Scientist: The target is a restriction endonuclease from Aureimonas phyllosphaerae: MPSDLNLNLDRVTAALRSRRMPVDTEARLQAEIGAVLADMGIPVTAEYRLDQRNRIDFFADGIGIEAKIGGGRLSVWRQLERYAAFPSITALVLVGTVAVPSSISTCGGKPFRHVSVGAGWL

The starting minibinder is: HEEEWLELVRGWRGIEATGDRRAAREAARLTDRWVDAVLAGDEREARRLLRRARRFFRDFFSA

Structure prediction before any mutation:
């Protein structure tokens, strides 16, 4: 049911937005993301392998979650589009300091959310 | 602005595929400035930068 998928994506996005996130290293950001997902009680896999060459930071019920601190905006987007091509990915969330326009809601034809973490954290 | 974002992404990827790193960096710079303008709500600057990027792509792919 389409509304149930969007509800889970919105719940994950809201939970991530409500948590104070460390931005000093990707490893610390990833650890806090993992804690948020564990608190929600959804089955989550860290370092989920999409294939032999592609791994995403977290996977929860079809939602792929990638943490990024720094890096080129377009290179990150290309990476996300590559992930969106995998059938197991039904939606994507980008968490971090790499910004895209706030109106962007799809990536590679799949639902997309950006969770901005900024100067107010740390 | 989603359609404009995808247009800029496609243009950049097309240049990157040619191996022209200098042109790819310029396309990325224009795209980053466009995103900054959009996030700042500066719609006039965003339109100007989009026109510049479109002209840059047109010139690059017609050469």

All structures and outcomes here are computed, not measured, so real binding may differ.

Is swapping the binder's His1→Lys and Glu2→Val harmful or helpful?

Colleague: Harmful, the predictions say, so the starting design remains the current lead. Binder His1 makes a backbone hydrogen bond to target Ser103, which lysine only grazes. Valine rests against target Ser103 and Ile104 but cannot make glutamate's hydrogen bonds to Thr106. Either loss could matter.

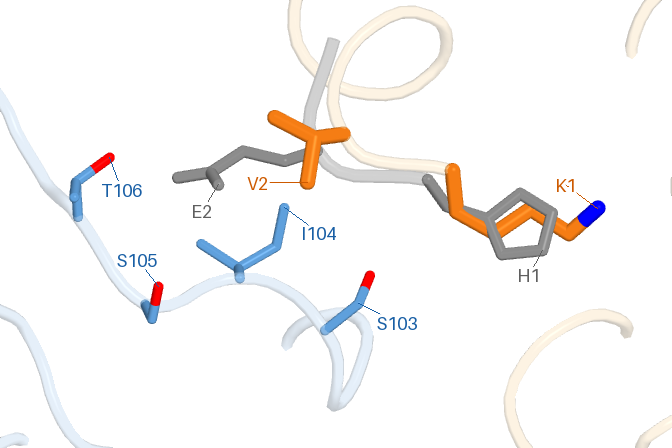
His1→Lys and Glu2→Val near target Ser103 to Thr106, with old side chains gray, new ones orange and target residues blue. Here and below, any dashes link polar atoms that lie close in one sampled model; a bond that most other predictions lack is treated as absent in the text.

Scientist: Are Glu16→Arg and Val35→Phe bad news for binding?

Colleague: Yes, predicted binding suffers badly, and no reliable pose emerges. Arginine puts a positive charge where binder Glu16 pairs with target Arg78. Phenylalanine may crowd the spot where binder Val35 fits against target Arg73 and Pro101. The two effects can't be separated.

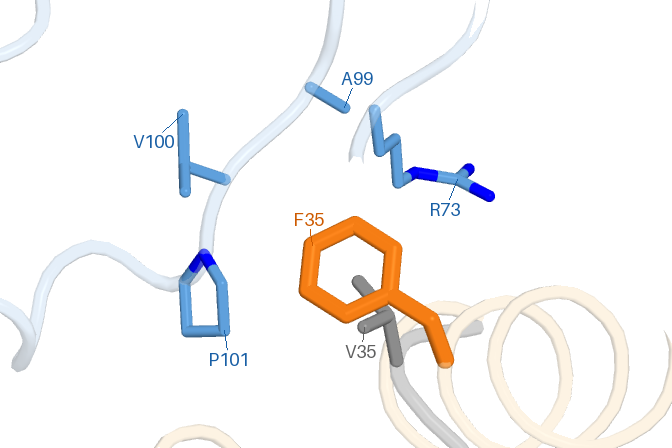
Val35→Phe with target Arg73 and Ala99 to Pro101.

Scientist: Can Glu2→Leu with Leu39→Ile be regarded as beneficial?

Colleague: No, the pair is predicted to be detrimental. Leucine keeps target Ile104 but drops the Thr106 hydrogen bonds. In the binder's second helix, Ile39 gives up target Pro101 and hardly reaches Ala99. Binder Trp5 also slips off target Val100 and Pro101.

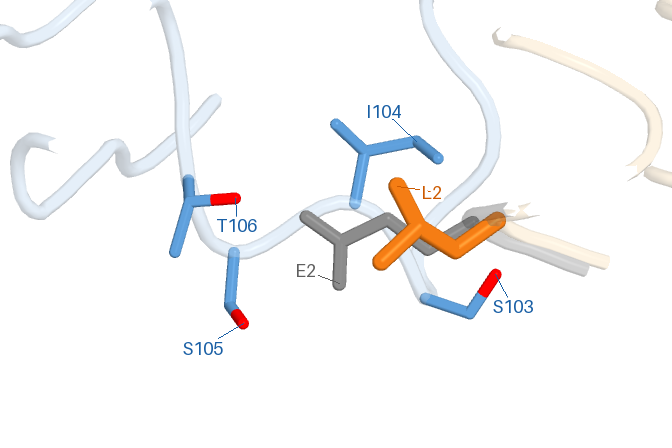
Glu2→Leu with target Ser103 to Thr106.

Scientist: Could Asp32→Tyr cost the binder some grip?

Colleague: Yes, the modelled grip loosens sharply, leaving no trustworthy pose. Binder Asp32 forms a salt bridge with target Arg73, and a bulky, neutral ring probably cannot replace that charge pairing.

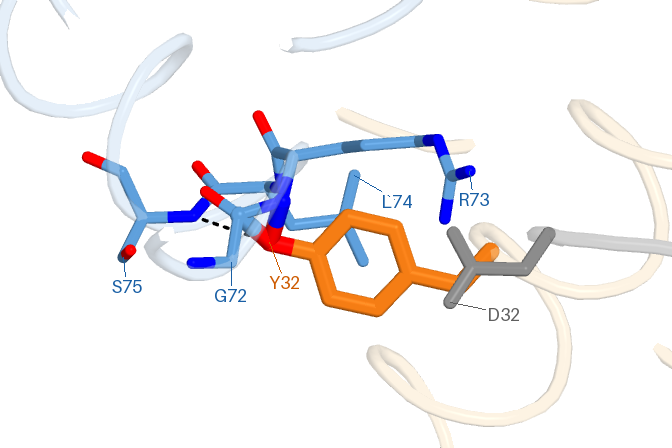
Asp32→Tyr with target Gly72 to Ser75.

Scientist: Is Glu2→Ile with Val35→Gln a gain or a loss?

Colleague: A large predicted loss, with the binder's placement uncertain. Isoleucine cannot hydrogen bond to target Thr106 through its side chain, and glutamine brings a polar group to valine's nonpolar contact with target Pro101. This step doesn't tell us which matters.

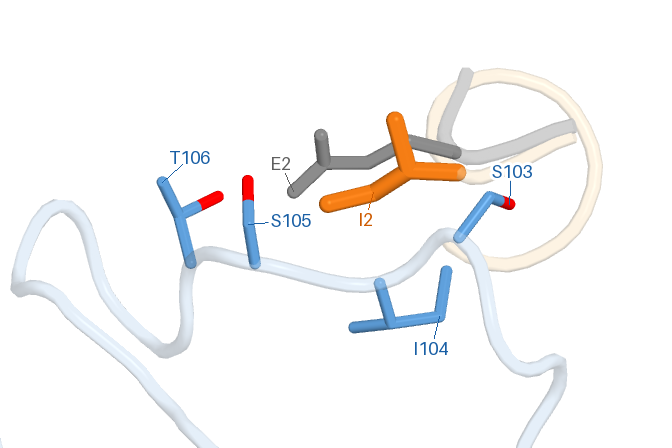
Glu2→Ile, laid onto the earlier design's pose, with target Ser103 to Thr106.

Scientist: Following Glu2→Ile alone, how does the binder compare with the current lead?

Colleague: It is predicted to bind far worse, so the previous result needn't involve Gln35. Isoleucine touches target Ile104 but loses the Thr106 hydrogen bonds, and a new backbone hydrogen bond between binder Asp32 and target Arg73 doesn't compensate. The contacts don't explain why it fares worse than the valine and leucine variants.

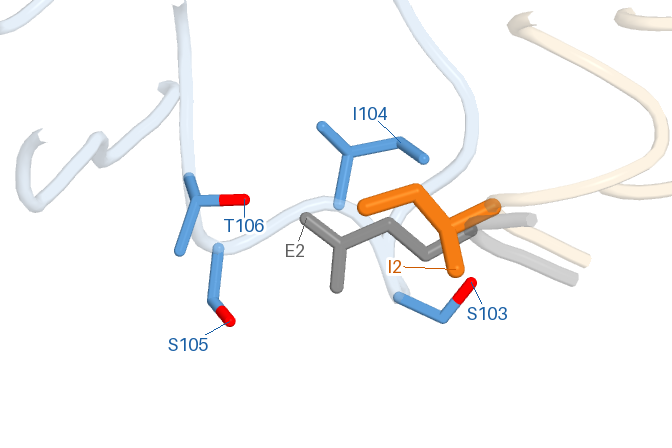
Glu2→Ile with target Ser103 to Thr106.

Scientist: Is Leu39→Phe harmful or helpful?

Colleague: Harmful, by the prediction. The ring extends leucine's contact with target Pro101 to Ala99 and Val100, but binder Glu2 loses its hydrogen bond to the target's Thr106 backbone. Perhaps the extra bulk shifts the binder slightly.

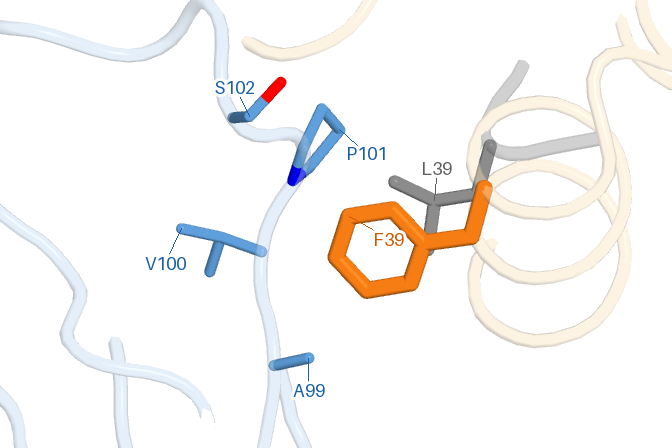
Leu39→Phe with target Ala99 to Ser102.

Scientist: Do Val9→Ile and Asp32→Ala spell trouble for binding?

Colleague: Yes, expected binding falls steeply, and there is no dependable pose. Isoleucine modestly enlarges binder Val9, which lies against target Leu74 and Trp77. Alanine removes a salt bridge to target Arg73. The earlier Asp32 swap makes that the likelier cause, though it isn't isolated here.

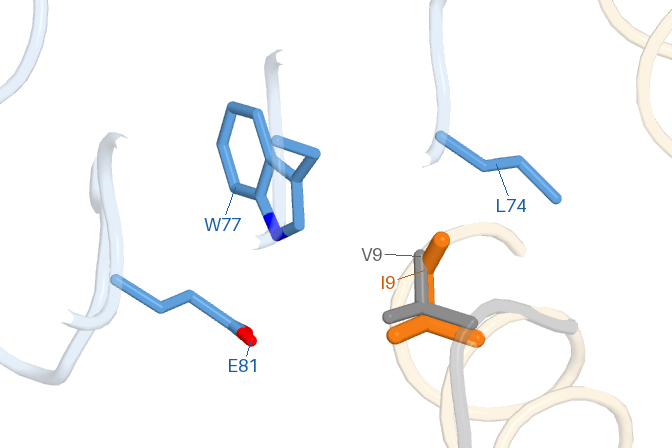
Val9→Ile with target Leu74, Trp77 and Glu81.

Scientist: Does Glu2→Thr benefit engagement of the target?

Colleague: No, the computed effect is detrimental. Threonine keeps target Ile104 but makes no hydrogen bond to Thr106. Polarity alone seems insufficient, and glutamate's longer reach may be what counts.

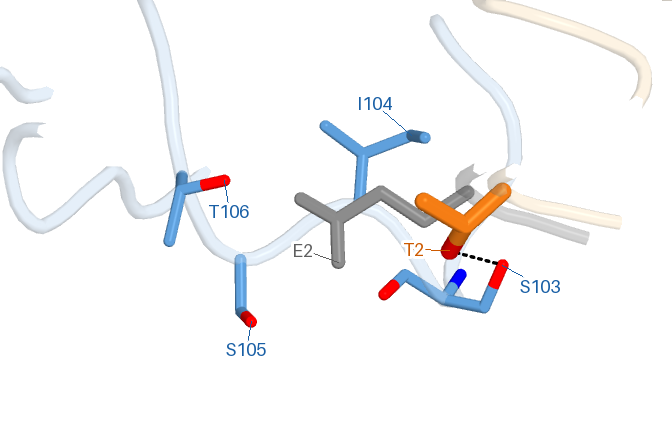
Glu2→Thr with target Ser103 to Thr106.

Scientist: Could Thr31→Phe loosen the binder's hold?

Colleague: No, the predicted hold tightens, and this becomes the current lead. In the binder's second helix, threonine touches only target Leu74, while the ring covers Arg73 too, plausibly burying more nonpolar surface. Binder Val38 gains target Pro101 and binder Leu39 gains Ala99, although binder Trp5 and Trp34 let go of target Leu74 and Pro101, respectively.

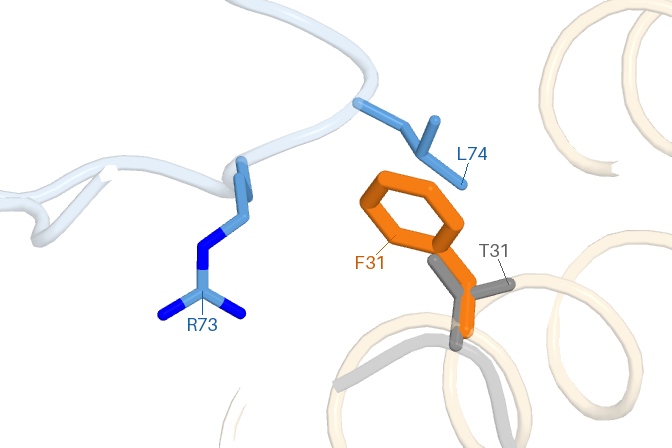
Thr31→Phe with target Arg73 and Leu74.

Scientist: On that design, is Val9→Tyr with Asp32→Tyr a gain or a loss?

Colleague: A heavy loss in the prediction, with no convincing pose. Tyrosine adds bulk where binder Val9 meets target Trp77, and the second swap removes a salt bridge to target Arg73. Asp32→Tyr was already very costly alone, so this says little about Tyr9.

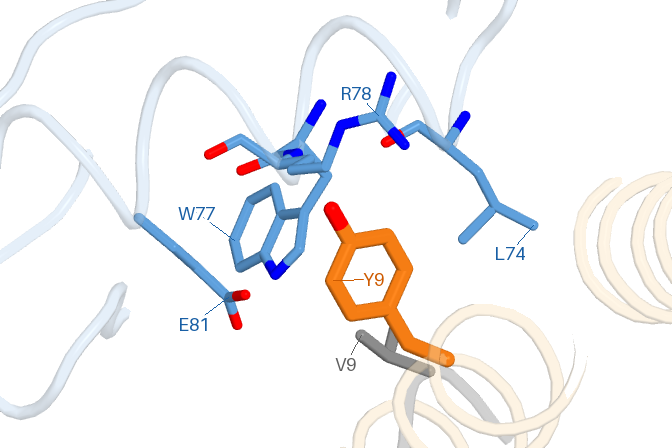
Val9→Tyr, laid onto the earlier design's pose, with target Leu74, Trp77, Arg78 and Glu81.

Scientist: After Trp5→Phe, how does the binder compare with the current lead?

Colleague: It is expected to bind worse. Trp5, in the binder's first helix, spans target Arg73, Trp77, Val100, Pro101 and Ile104. Phenylalanine retains all but Arg73, and the smaller ring probably fills the space less well, even though binder Asp32 gains a backbone hydrogen bond to that arginine.

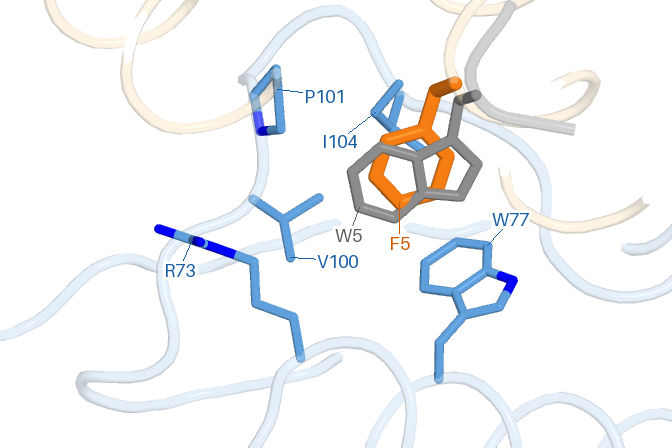
Trp5→Phe with target Arg73, Trp77, Val100, Pro101 and Ile104.

Scientist: Does Trp5→Leu harm or help?

Colleague: It harms predicted binding greatly, and the pose becomes unreliable. Leucine is hydrophobic, but presumably too small to bridge target Trp77 and the loop around Pro101 as tryptophan does.

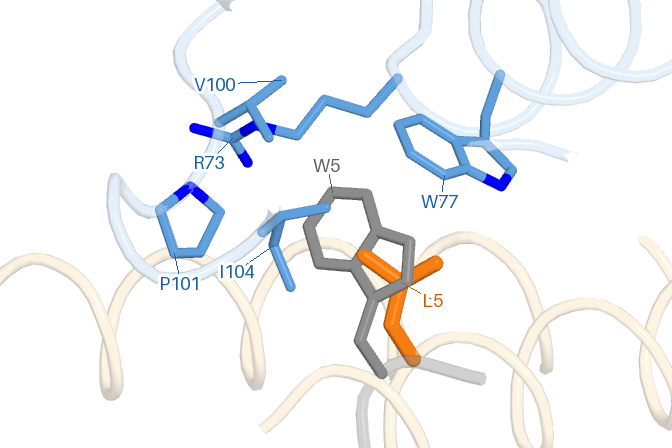
Trp5→Leu with target Arg73, Trp77, Val100, Pro101 and Ile104.

Scientist: Is Trp5→Met bad news?

Colleague: Yes, modelled binding suffers severely. Methionine reaches target Trp77 and Ile104 but abandons Arg73, Val100 and Pro101. Together, these swaps suggest the position needs a broad aromatic face.

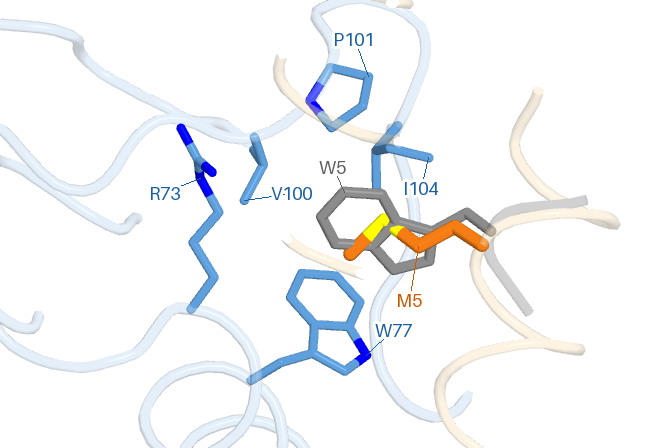
Trp5→Met with target Arg73, Trp77, Val100, Pro101 and Ile104.

Scientist: Can Val9→Phe with Ala28→Glu be counted as beneficial?

Colleague: Yes, the pair is predicted to be beneficial, and both swaps join the current lead. Binder Val9 touches only target Trp77, whereas phenylalanine also lies along Leu74, Arg78 and Glu81 on the same helix. Binder Glu28 settles against target Leu74, which alanine only brushes. The wider coverage may outweigh losing binder Trp5's contact with target Arg73 and binder Arg13's salt bridge to target Glu81. Neither swap can take sole credit.

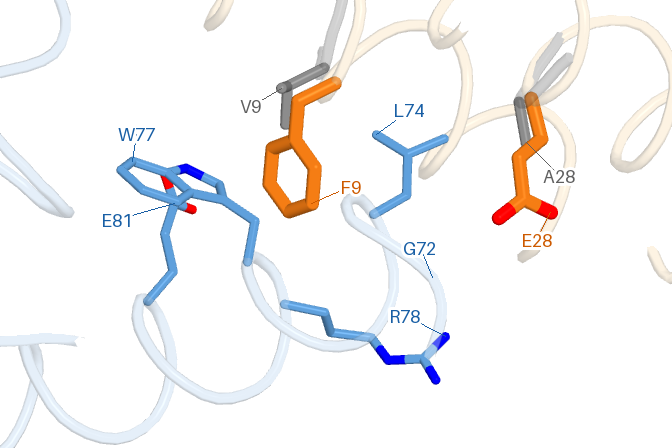
Val9→Phe and Ala28→Glu with target Gly72, Leu74, Trp77, Arg78 and Glu81.

Scientist: Could Phe31→Tyr cost the binder some grip?

Colleague: Yes, a great deal in the prediction. Tyrosine keeps target Leu74 but loses packing against Arg73, perhaps because its hydroxyl fits poorly. Binder Glu2 loses a hydrogen bond to the target's Ser105 backbone, and binder Leu39 leaves target Ala99. Binder Arg13 regains its salt bridge and binder Asp32 adds a backbone hydrogen bond, apparently to little avail.

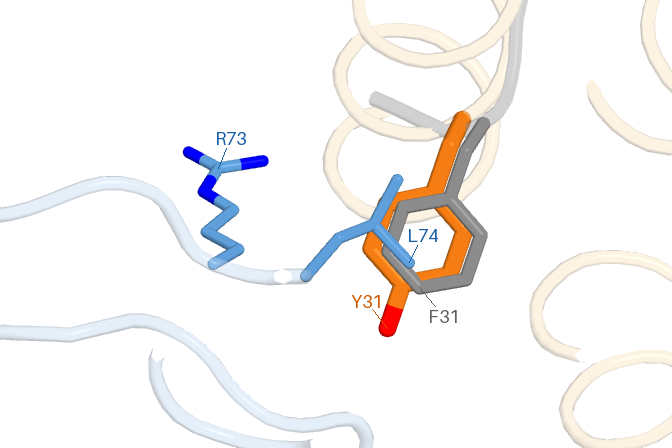
Phe31→Tyr with target Arg73 and Leu74.

Scientist: Is Phe9→Tyr with Trp12→Phe a gain or a loss?

Colleague: A large computed loss. Binder Tyr9 hydrogen bonds to target Glu81, and binder Arg13 pairs with that glutamate again. But both new rings lose contact with target Arg78, and binder Phe12 holds only target Leu74. Uncovering Arg78 may be the problem, and either swap could contribute.

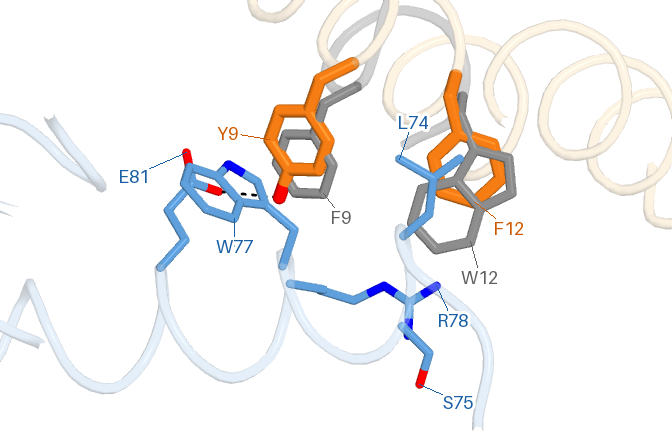
Phe9→Tyr and Trp12→Phe with target Leu74, Ser75, Trp77, Arg78 and Glu81.

Scientist: Which design comes out best overall?

Colleague: The one carrying Thr31→Phe, Val9→Phe and Ala28→Glu. It has a confidently modelled interface and is predicted to bind far better than the starting design: HEEEWLELFRGWRGIEATGDRRAAREAERLFDRWVDAVLAGDEREARRLLRRARRFFRDFFSA

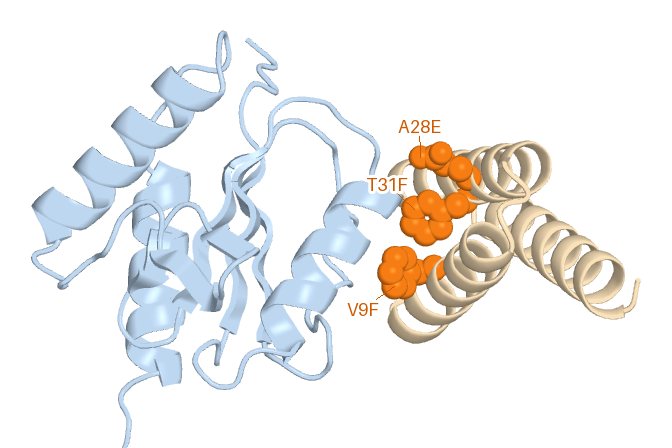
The final complex, target pale blue and binder pale orange, with side chains that differ from the start as orange spheres.

Scientist: What does this target want from a binder?

Colleague: The predictions favor an aromatic core with acidic residues around it. Binder Trp5 bridges target Trp77, Val100, Pro101 and Ile104, while binder Phe31 covers target Arg73 and Leu74. Binder Phe9 and Trp12 lie over target Leu74 and Arg78, with binder Glu28 also against Leu74, though their individual contributions aren't isolated. Aliphatic side chains at binder positions 35, 38 and 39 line target Pro101.

Around that core, binder Glu2 hydrogen bonds to target Ser105 and Thr106, binder Asp32 and Asp36 pair with target Arg73, and binder Glu16 pairs with target Arg78. The predictions argue against replacing Glu2 or Asp32 with neutral residues, shrinking Trp5, putting phenylalanine at 39 or adding a hydroxyl to Phe31. Extra polar contacts don't seem to make up for lost aromatic packing.